Reshaping a nanobody against a plant ubiquitin-related modifier

Our starting design is a nanobody that sits across the strands, loops and one helix of its target, the ubiquitin-related modifier 1 homolog from flowering plants. Every structure here is modelled, and every effect on binding is predicted from those models rather than measured.

The target sequence: MQLTLEFGGGLELLCDSVKSHNINVDPQDGEEQLTMKNLLSWVRTNVIKERPEMFMKGDSVRPGVLVLVNDTDWELSGQLETVLEEKDNVVFISTLHGG

The starting nanobody: EVQLVESGGGVVQPGGSLRLSCAASGFFSDKSLVYWYRQAAGIERELIARIEAGDITNYVDSVKGRFTISRDNSENTMYLQMNSLRAEDTGLYYCAAYKRSSYRGDVGFYWGQGTLVTVSS

Here is the predicted structure of the unmutated complex.
Amino acid sequence: MQLTLEFGGGLELLCDSVKSHNINVDPQDGEEQLTMKNLLSWVRTNVIKERPEMFMKGDSVRPGVLVLVNDTDWELSGQLETVLEEKDNVVFISTLHGG
Amino acid sequence: EVQLVESGGGVVQPGGSLRLSCAASGFFSDKSLVYWYRQAAGIERELIARIEAGDITNYVDSVKGRFTISRDNSENTMYLQMNSLRAEDTGLYYCAAYKRSSYRGDVGFYWGQGTLVTVSS
């Protein structure tokens, strides 16, 4: 499954200042769907190069990180249980630094 | 660079109404996502209302039925109509906007400076 990841609000510094990433992530064996929880685990392992605690806390994003799927806040699609589809755009933006 | 300027804050009695405005400069509004946050003394800034893609509106439970978020794309202005105000609505109100730059592909989240709302008898 092809996805685009975008980082903002300083989170791009955790991945060599690369703001936009074209990635290929597949559902787990026997699964037909990729969820945001699965994607976050993959991103922590494969994209975040340093200080992962500035991006994630537990299985979810750190408080104050906005998560948008196709420019829509993930709270409208189920947060960690949000189902991702081919060519989805996923944005992570930190809002806690200074404001 | 996007700049957001809030206005319309003030002192109002419980049960009263205020309309906040947020003027955006250098901002293309037809695909922008818009948000209102508030911050009471001693707590973190919290999202209270938003307009998403497709003009879908969403509110936190504490303001549902009392507050209405809207925007006028022709004037690059966003609004928050606040009715039936309560003492707990006192705080700094910030508008915010998400913008995707079509030229560079960058994303940005921009904040206003805040406008104070005080609800007291």

Numbering runs sequentially along each chain, without an antibody scheme. In the binder's CDR3 loop, Y98, V107 and F109 cover a hydrophobic patch formed by target strand residues L66, L68, V91 and I93. Nearby, binder R100 makes salt bridges to target E6 and D71, and binder D106 makes one to target K19. The CDR2 residues R50, E52 and N58 meet target D73, E75 and L76. CDR1's L33 rests on target D71, and framework W111 on target T95. We build each mutant on the best design so far, which we call the parent.

How does V34L compare with the parent, given that this CDR1 valine has no lasting contact with the target? It probably outperforms it, and the mutant becomes our parent. Leucine makes no lasting contact either, though binder R100 now packs against target D71. The effect may be indirect, since contacts at position 34 do not explain it.

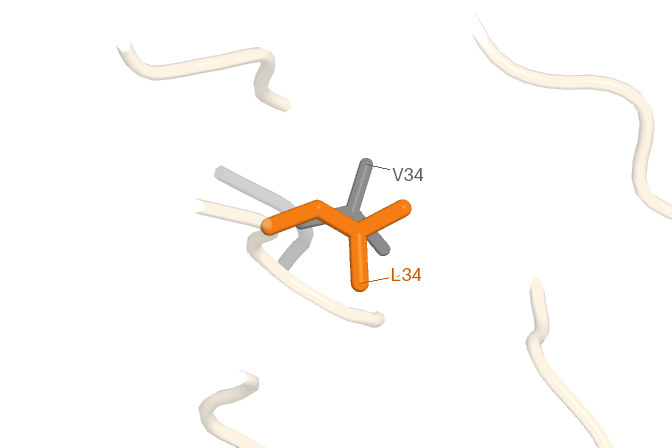
V34L is shown with the old side chain gray and the new one orange; target residues, blue in close-ups, are too distant to appear here. These views use one predicted model apiece and draw its polar contacts as dashes; some don't hold up in repeat predictions, and the text doesn't count them.

In this parent, CDR2's R50 lies against target D73 and forms a salt bridge with it. What is the verdict on R50Y? Unfavorable: much weaker predicted binding, so arginine stays. The mutant has no reliable modelled placement. A neutral tyrosine presumably cannot stand in for a positive charge beside this acidic stretch.

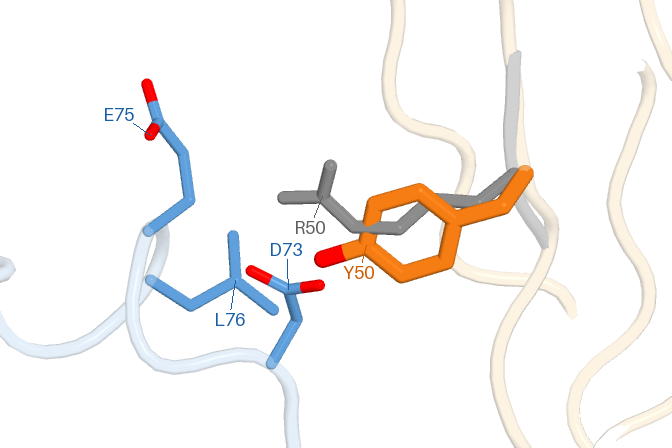
R50Y is laid onto the parent's pose, beside target D73, E75 and L76.

CDR3's V107, which began on target V91 and I93, grazes target E6 in the parent. Does the binder attach better after V107I? Yes, it is predicted to, and we carry the replacement forward. Isoleucine packs against E6, and binder E52 regains a hydrogen bond to the backbone of target D73. The extra carbon likely improves the fit against the strands while keeping a branched, hydrophobic shape.

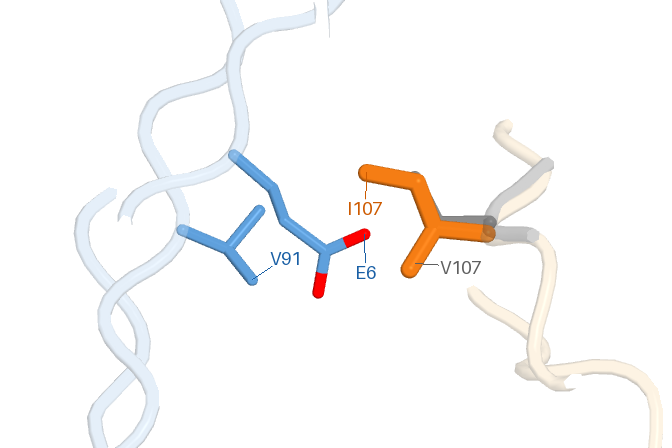
V107I appears with target E6 and V91.

Now take Y35I+E52K+Y98T. CDR1's Y35 rests on target L66. Binder E52 touches target D73 and L76, bonding to the D73 backbone despite their like charges. Binder Y98 lies on target L68, D71 and I93 and hydrogen-bonds to D71. What verdict describes the expected consequence? Decline, and a large one, so the parent stands. No convincing complex emerges. Removing two aromatic rings may hollow out the interface, but we cannot separate the three replacements.

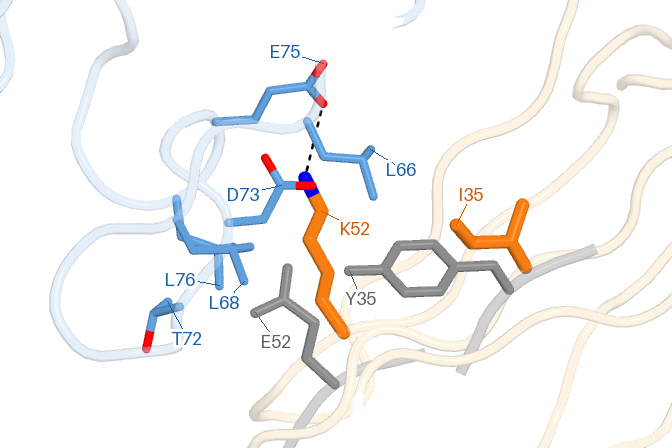
E52K and Y35I appear with target L66, L68, D73, E75 and L76.

Binder I107 packs against the acidic target E6, so how does I107R measure up? It probably falls far below the parent, and we keep isoleucine. The mutant cannot be placed with confidence. Arginine could in principle pair with glutamate, but a long, charged side chain may fit poorly beside the hydrophobic target V91 and I93.

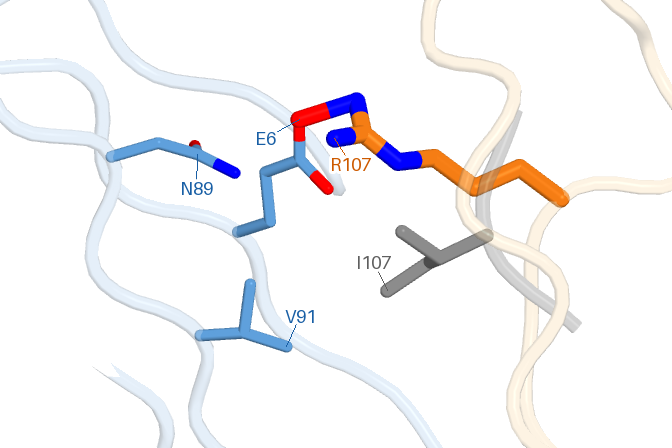
I107R is drawn beside target E6, N89 and V91.

Binder Y35 covers target L66, and binder Y98 spans target L68, D71 and I93. Binder R100 pairs with target E6 and D71 and hydrogen-bonds to target N89. What is the verdict on Y35W+Y98I+R100K? Strongly unfavorable in the prediction, and none of it is kept. There is no dependable structure to inspect. Lysine preserves the charge, so altered shape or hydrogen bonding seems the likelier cause, though no single replacement can be blamed.

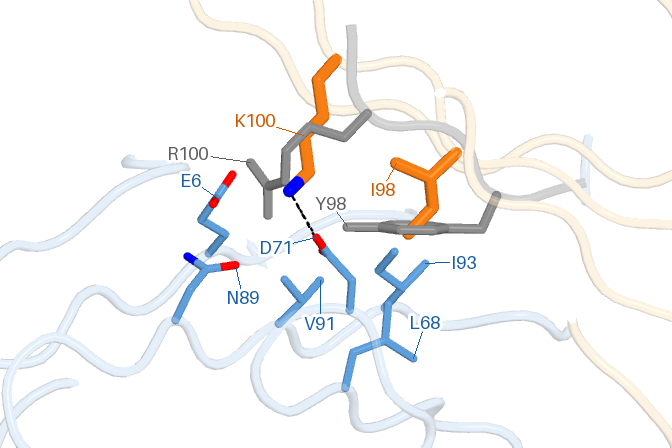
Y98I and R100K appear among target E6, L68, D71, N89, V91 and I93.

Y98F removes just the hydroxyl that bonds to target D71, leaving the ring that lies on target L68 and I93. Does this mutant attach better? No, it is expected to attach about as before, and the parent keeps tyrosine. Phenylalanine loses the D71 contacts but still covers L68 and I93. We can infer that the ring's hydrophobic packing matters more than the hydrogen bond.

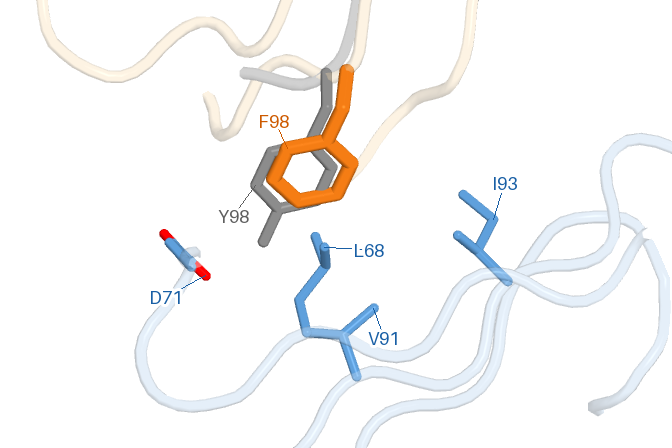
Y98F is shown against target L68, D71, V91 and I93.

CDR3's F109 reaches target L66, I93 and T95. What follows from F109L? Decline, predicted to be steep, so phenylalanine remains. Leucine reaches only L66. Elsewhere, binder E44 gains a salt bridge to target R62, while binder R100 stops packing against target D71. The smaller side chain is still hydrophobic but apparently cannot span the patch as a broad ring does.

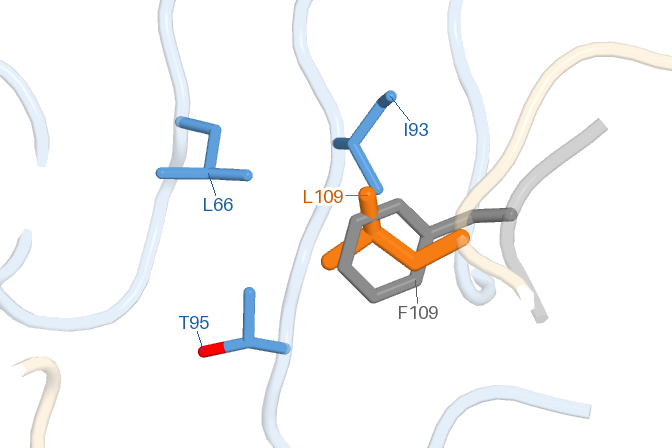
F109L appears with target L66, I93 and T95.

Consider L33F+G105F+F109Y. Binder L33 now rests on target L68, CDR3's G105 brushes target E6, and binder F109 covers target L66, I93 and T95. How does this mutant compare? It probably underperforms the parent by a wide margin, and we set it aside. Its position on the target is uncertain. Crowding, lost glycine flexibility or a buried hydroxyl could each contribute.

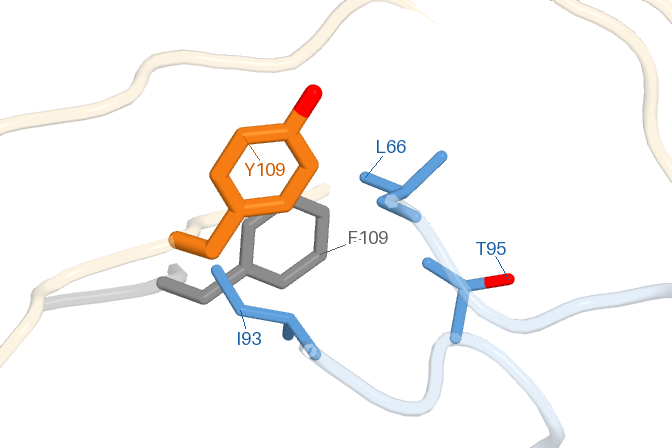
F109Y is drawn with target L66, I93 and T95.

What is the verdict on R100A, which trims the side chain that pairs with target E6 and D71 and bonds to target N89? Unfavorable: weaker computed binding, so we retain arginine. Alanine still touches D71, but the salt bridges and hydrogen bond disappear. Binder I107 picks up target F7, and binder I56 leaves target L76. Losing the polar links to this acidic edge is the likely cost.

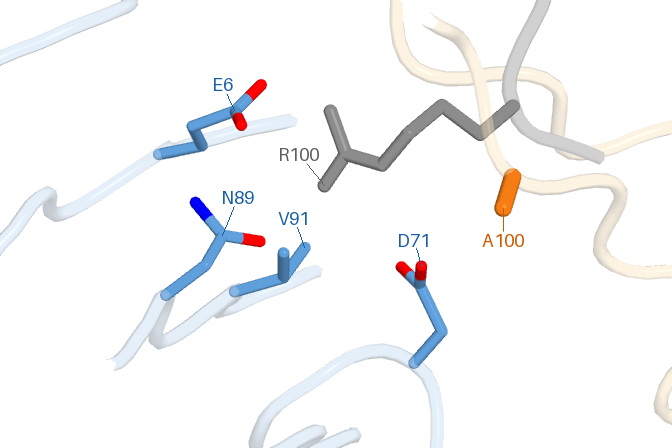
R100A is shown near target E6, D71, N89 and V91.

CDR2's N58 only skims E75 on the target's helix. Does the binder hold on better after N58Y? Yes, the prediction is that it does, and this becomes the parent. Tyrosine lies against E75, and binder R50 gains a salt bridge to that same glutamate, although binder E52 loses its packing on target L76. The larger ring plausibly adds contact surface and helps position E75 for the arginine.

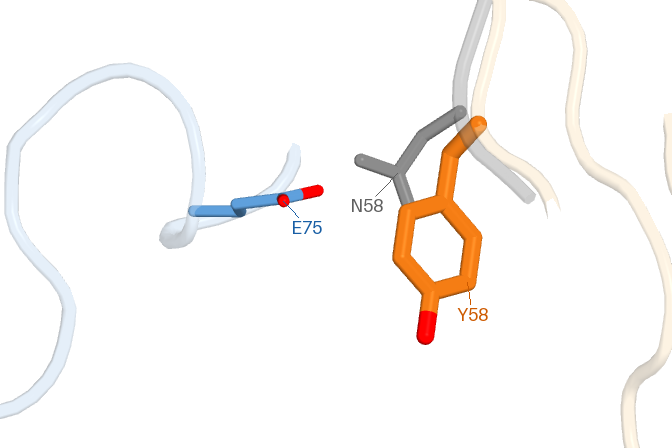
N58Y appears beside target E75.

Return to binder Y98, lying on target L68, D71 and I93 and hydrogen-bonded to D71. Which word sums up Y98N? Decline, and by prediction a severe one, so tyrosine stays. No trustworthy arrangement of the two proteins is found. Asparagine can form hydrogen bonds, but it is short and polar. Since phenylalanine is tolerated here, the missing ring is the likely problem.

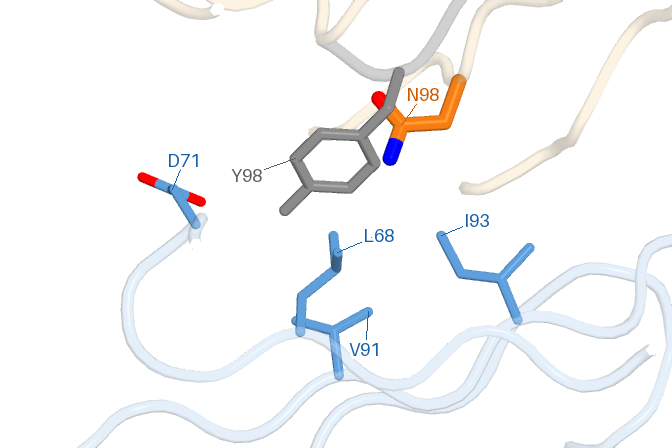
Y98N is drawn with target L68, D71, V91 and I93.

How does F109K fare, exchanging the ring on target L66, I93 and T95 for lysine? It probably does far worse than the parent, which we keep. The modelling gives no firm placement. As with leucine, the broad ring is gone, and burying a charge against hydrophobic residues would likely carry its own penalty.

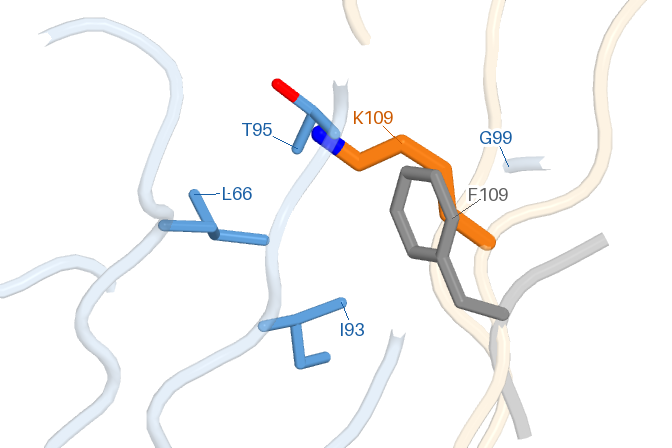
F109K appears with target L66, I93, T95 and G99.

In CDR2, R50 now pairs with target D73 and E75, E52 bonds to the D73 backbone, and Y58 leans on E75. What is the verdict on R50F+E52G+Y58R? Unfavorable: far weaker modelled binding, leaving the parent in place. The binder shifts. Its F50 merely grazes target D71, T72 and L76, G52 has no stable contact, and R58 settles on L76. Binder L33 gains target D71, but binder Y37 leaves target T95, I56 leaves L76, and Y98 loses its hydrogen bond. Losing the R50 salt bridges may matter, as R50Y suggests, but this mutant does not isolate that effect.

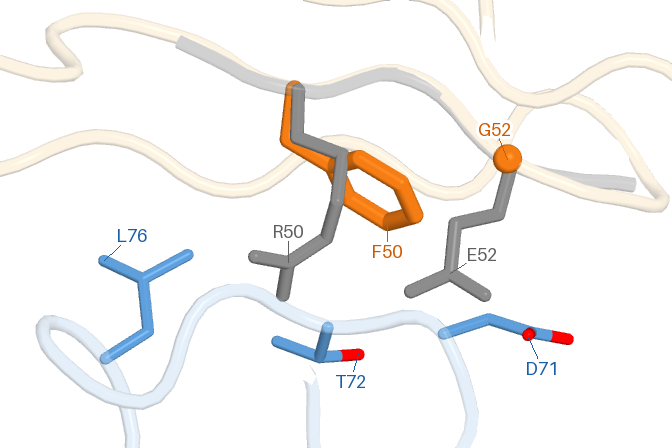
R50F and E52G appear with target D71, T72 and L76, with the parent laid onto the mutant's pose.

In the current parent, CDR1's L33 makes only glancing contact with target L68, D71 and D73. Does L33I make it attach better? No, predicted binding is about the same, and the parent is unchanged. Isoleucine packs against target L68 and T72, but those closer contacts bring no evident benefit. Either hydrophobic isomer seems to serve.

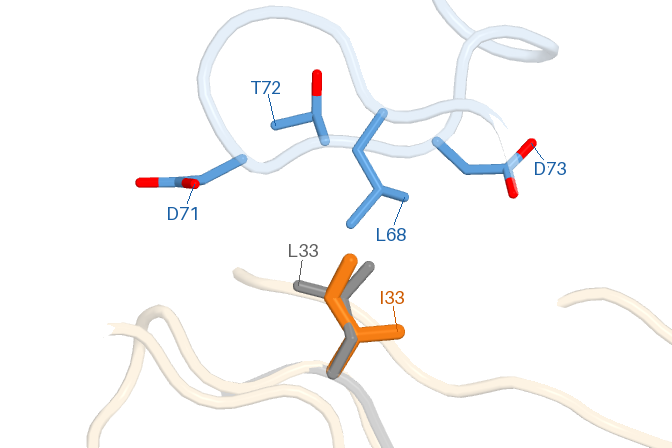
L33I is shown with target L68, D71, T72 and D73.

Now take L33I+K99T+G108A. Binder L33 still brushes target L68, D71 and D73, while K99 and G108 in CDR3 have no persistent target contact. What is the consequence? Improvement, according to the prediction, and we keep all three. I33 packs against target L68, T99 makes no lasting contact, and A108 just reaches target I93. Binder W111 gains a hydrogen bond to the backbone of target T95, while binder Y37 loses its packing there. Because L33I alone changes little, the gain seems to need one or both CDR3 replacements, perhaps through a change in loop shape.

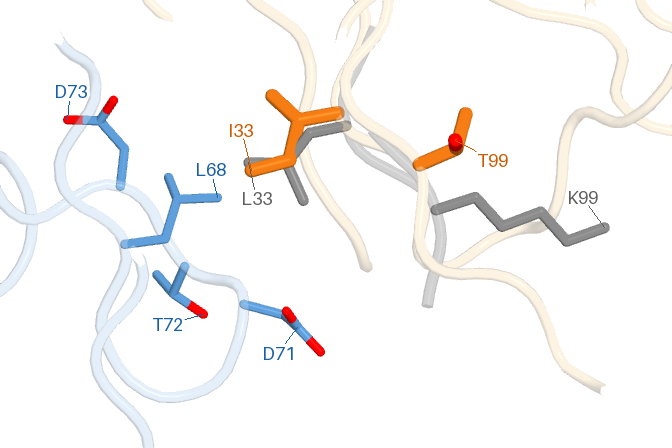
L33I and K99T appear with target L68, D71, T72 and D73.

That mutant is the best design overall. It carries L33I+V34L+N58Y+K99T+V107I+G108A and is predicted to bind far better than the starting nanobody, with a confidently modelled interface.

Its sequence: EVQLVESGGGVVQPGGSLRLSCAASGFFSDKSILYWYRQAAGIERELIARIEAGDITYYVDSVKGRFTISRDNSENTMYLQMNSLRAEDTGLYYCAAYTRSSYRGDIAFYWGQGTLVTVSS

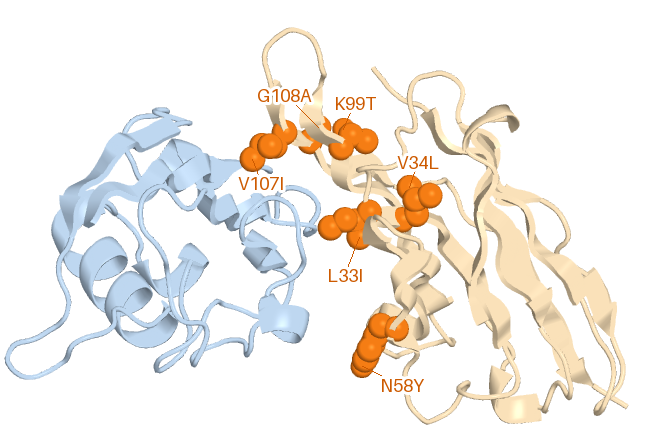
The whole final complex shows the target in pale blue and the binder in pale orange, with side chains that differ from the start as orange spheres.

So what does this target want from a binder? Over its hydrophobic strands, the predictions favor aromatic rings: tyrosine or phenylalanine at binder position 98 for target L68 and I93, and phenylalanine at 109 for target L66, I93 and T95. Beside them they favor isoleucine at 107, against target E6, V91 and I93, while position 33 accepts leucine or isoleucine.

Along the acidic rim, the predictions favor arginine at binder position 50 for target D73 and E75, arginine at 100 for target E6 and D71, and tyrosine at 58 against E75. Binder Y35, E52, I56 and W111 complete the interface, though none is tested alone. Leucine at 34 appears to help indirectly, and T99 and A108 are supported only together with I33.

The predictions argue against shrinking the rings at 98 and 109, putting a positive charge at 107 or 109, or giving up either interface arginine. They favor a well-filled hydrophobic center, with positive charges at its edges where the target's acids can meet them.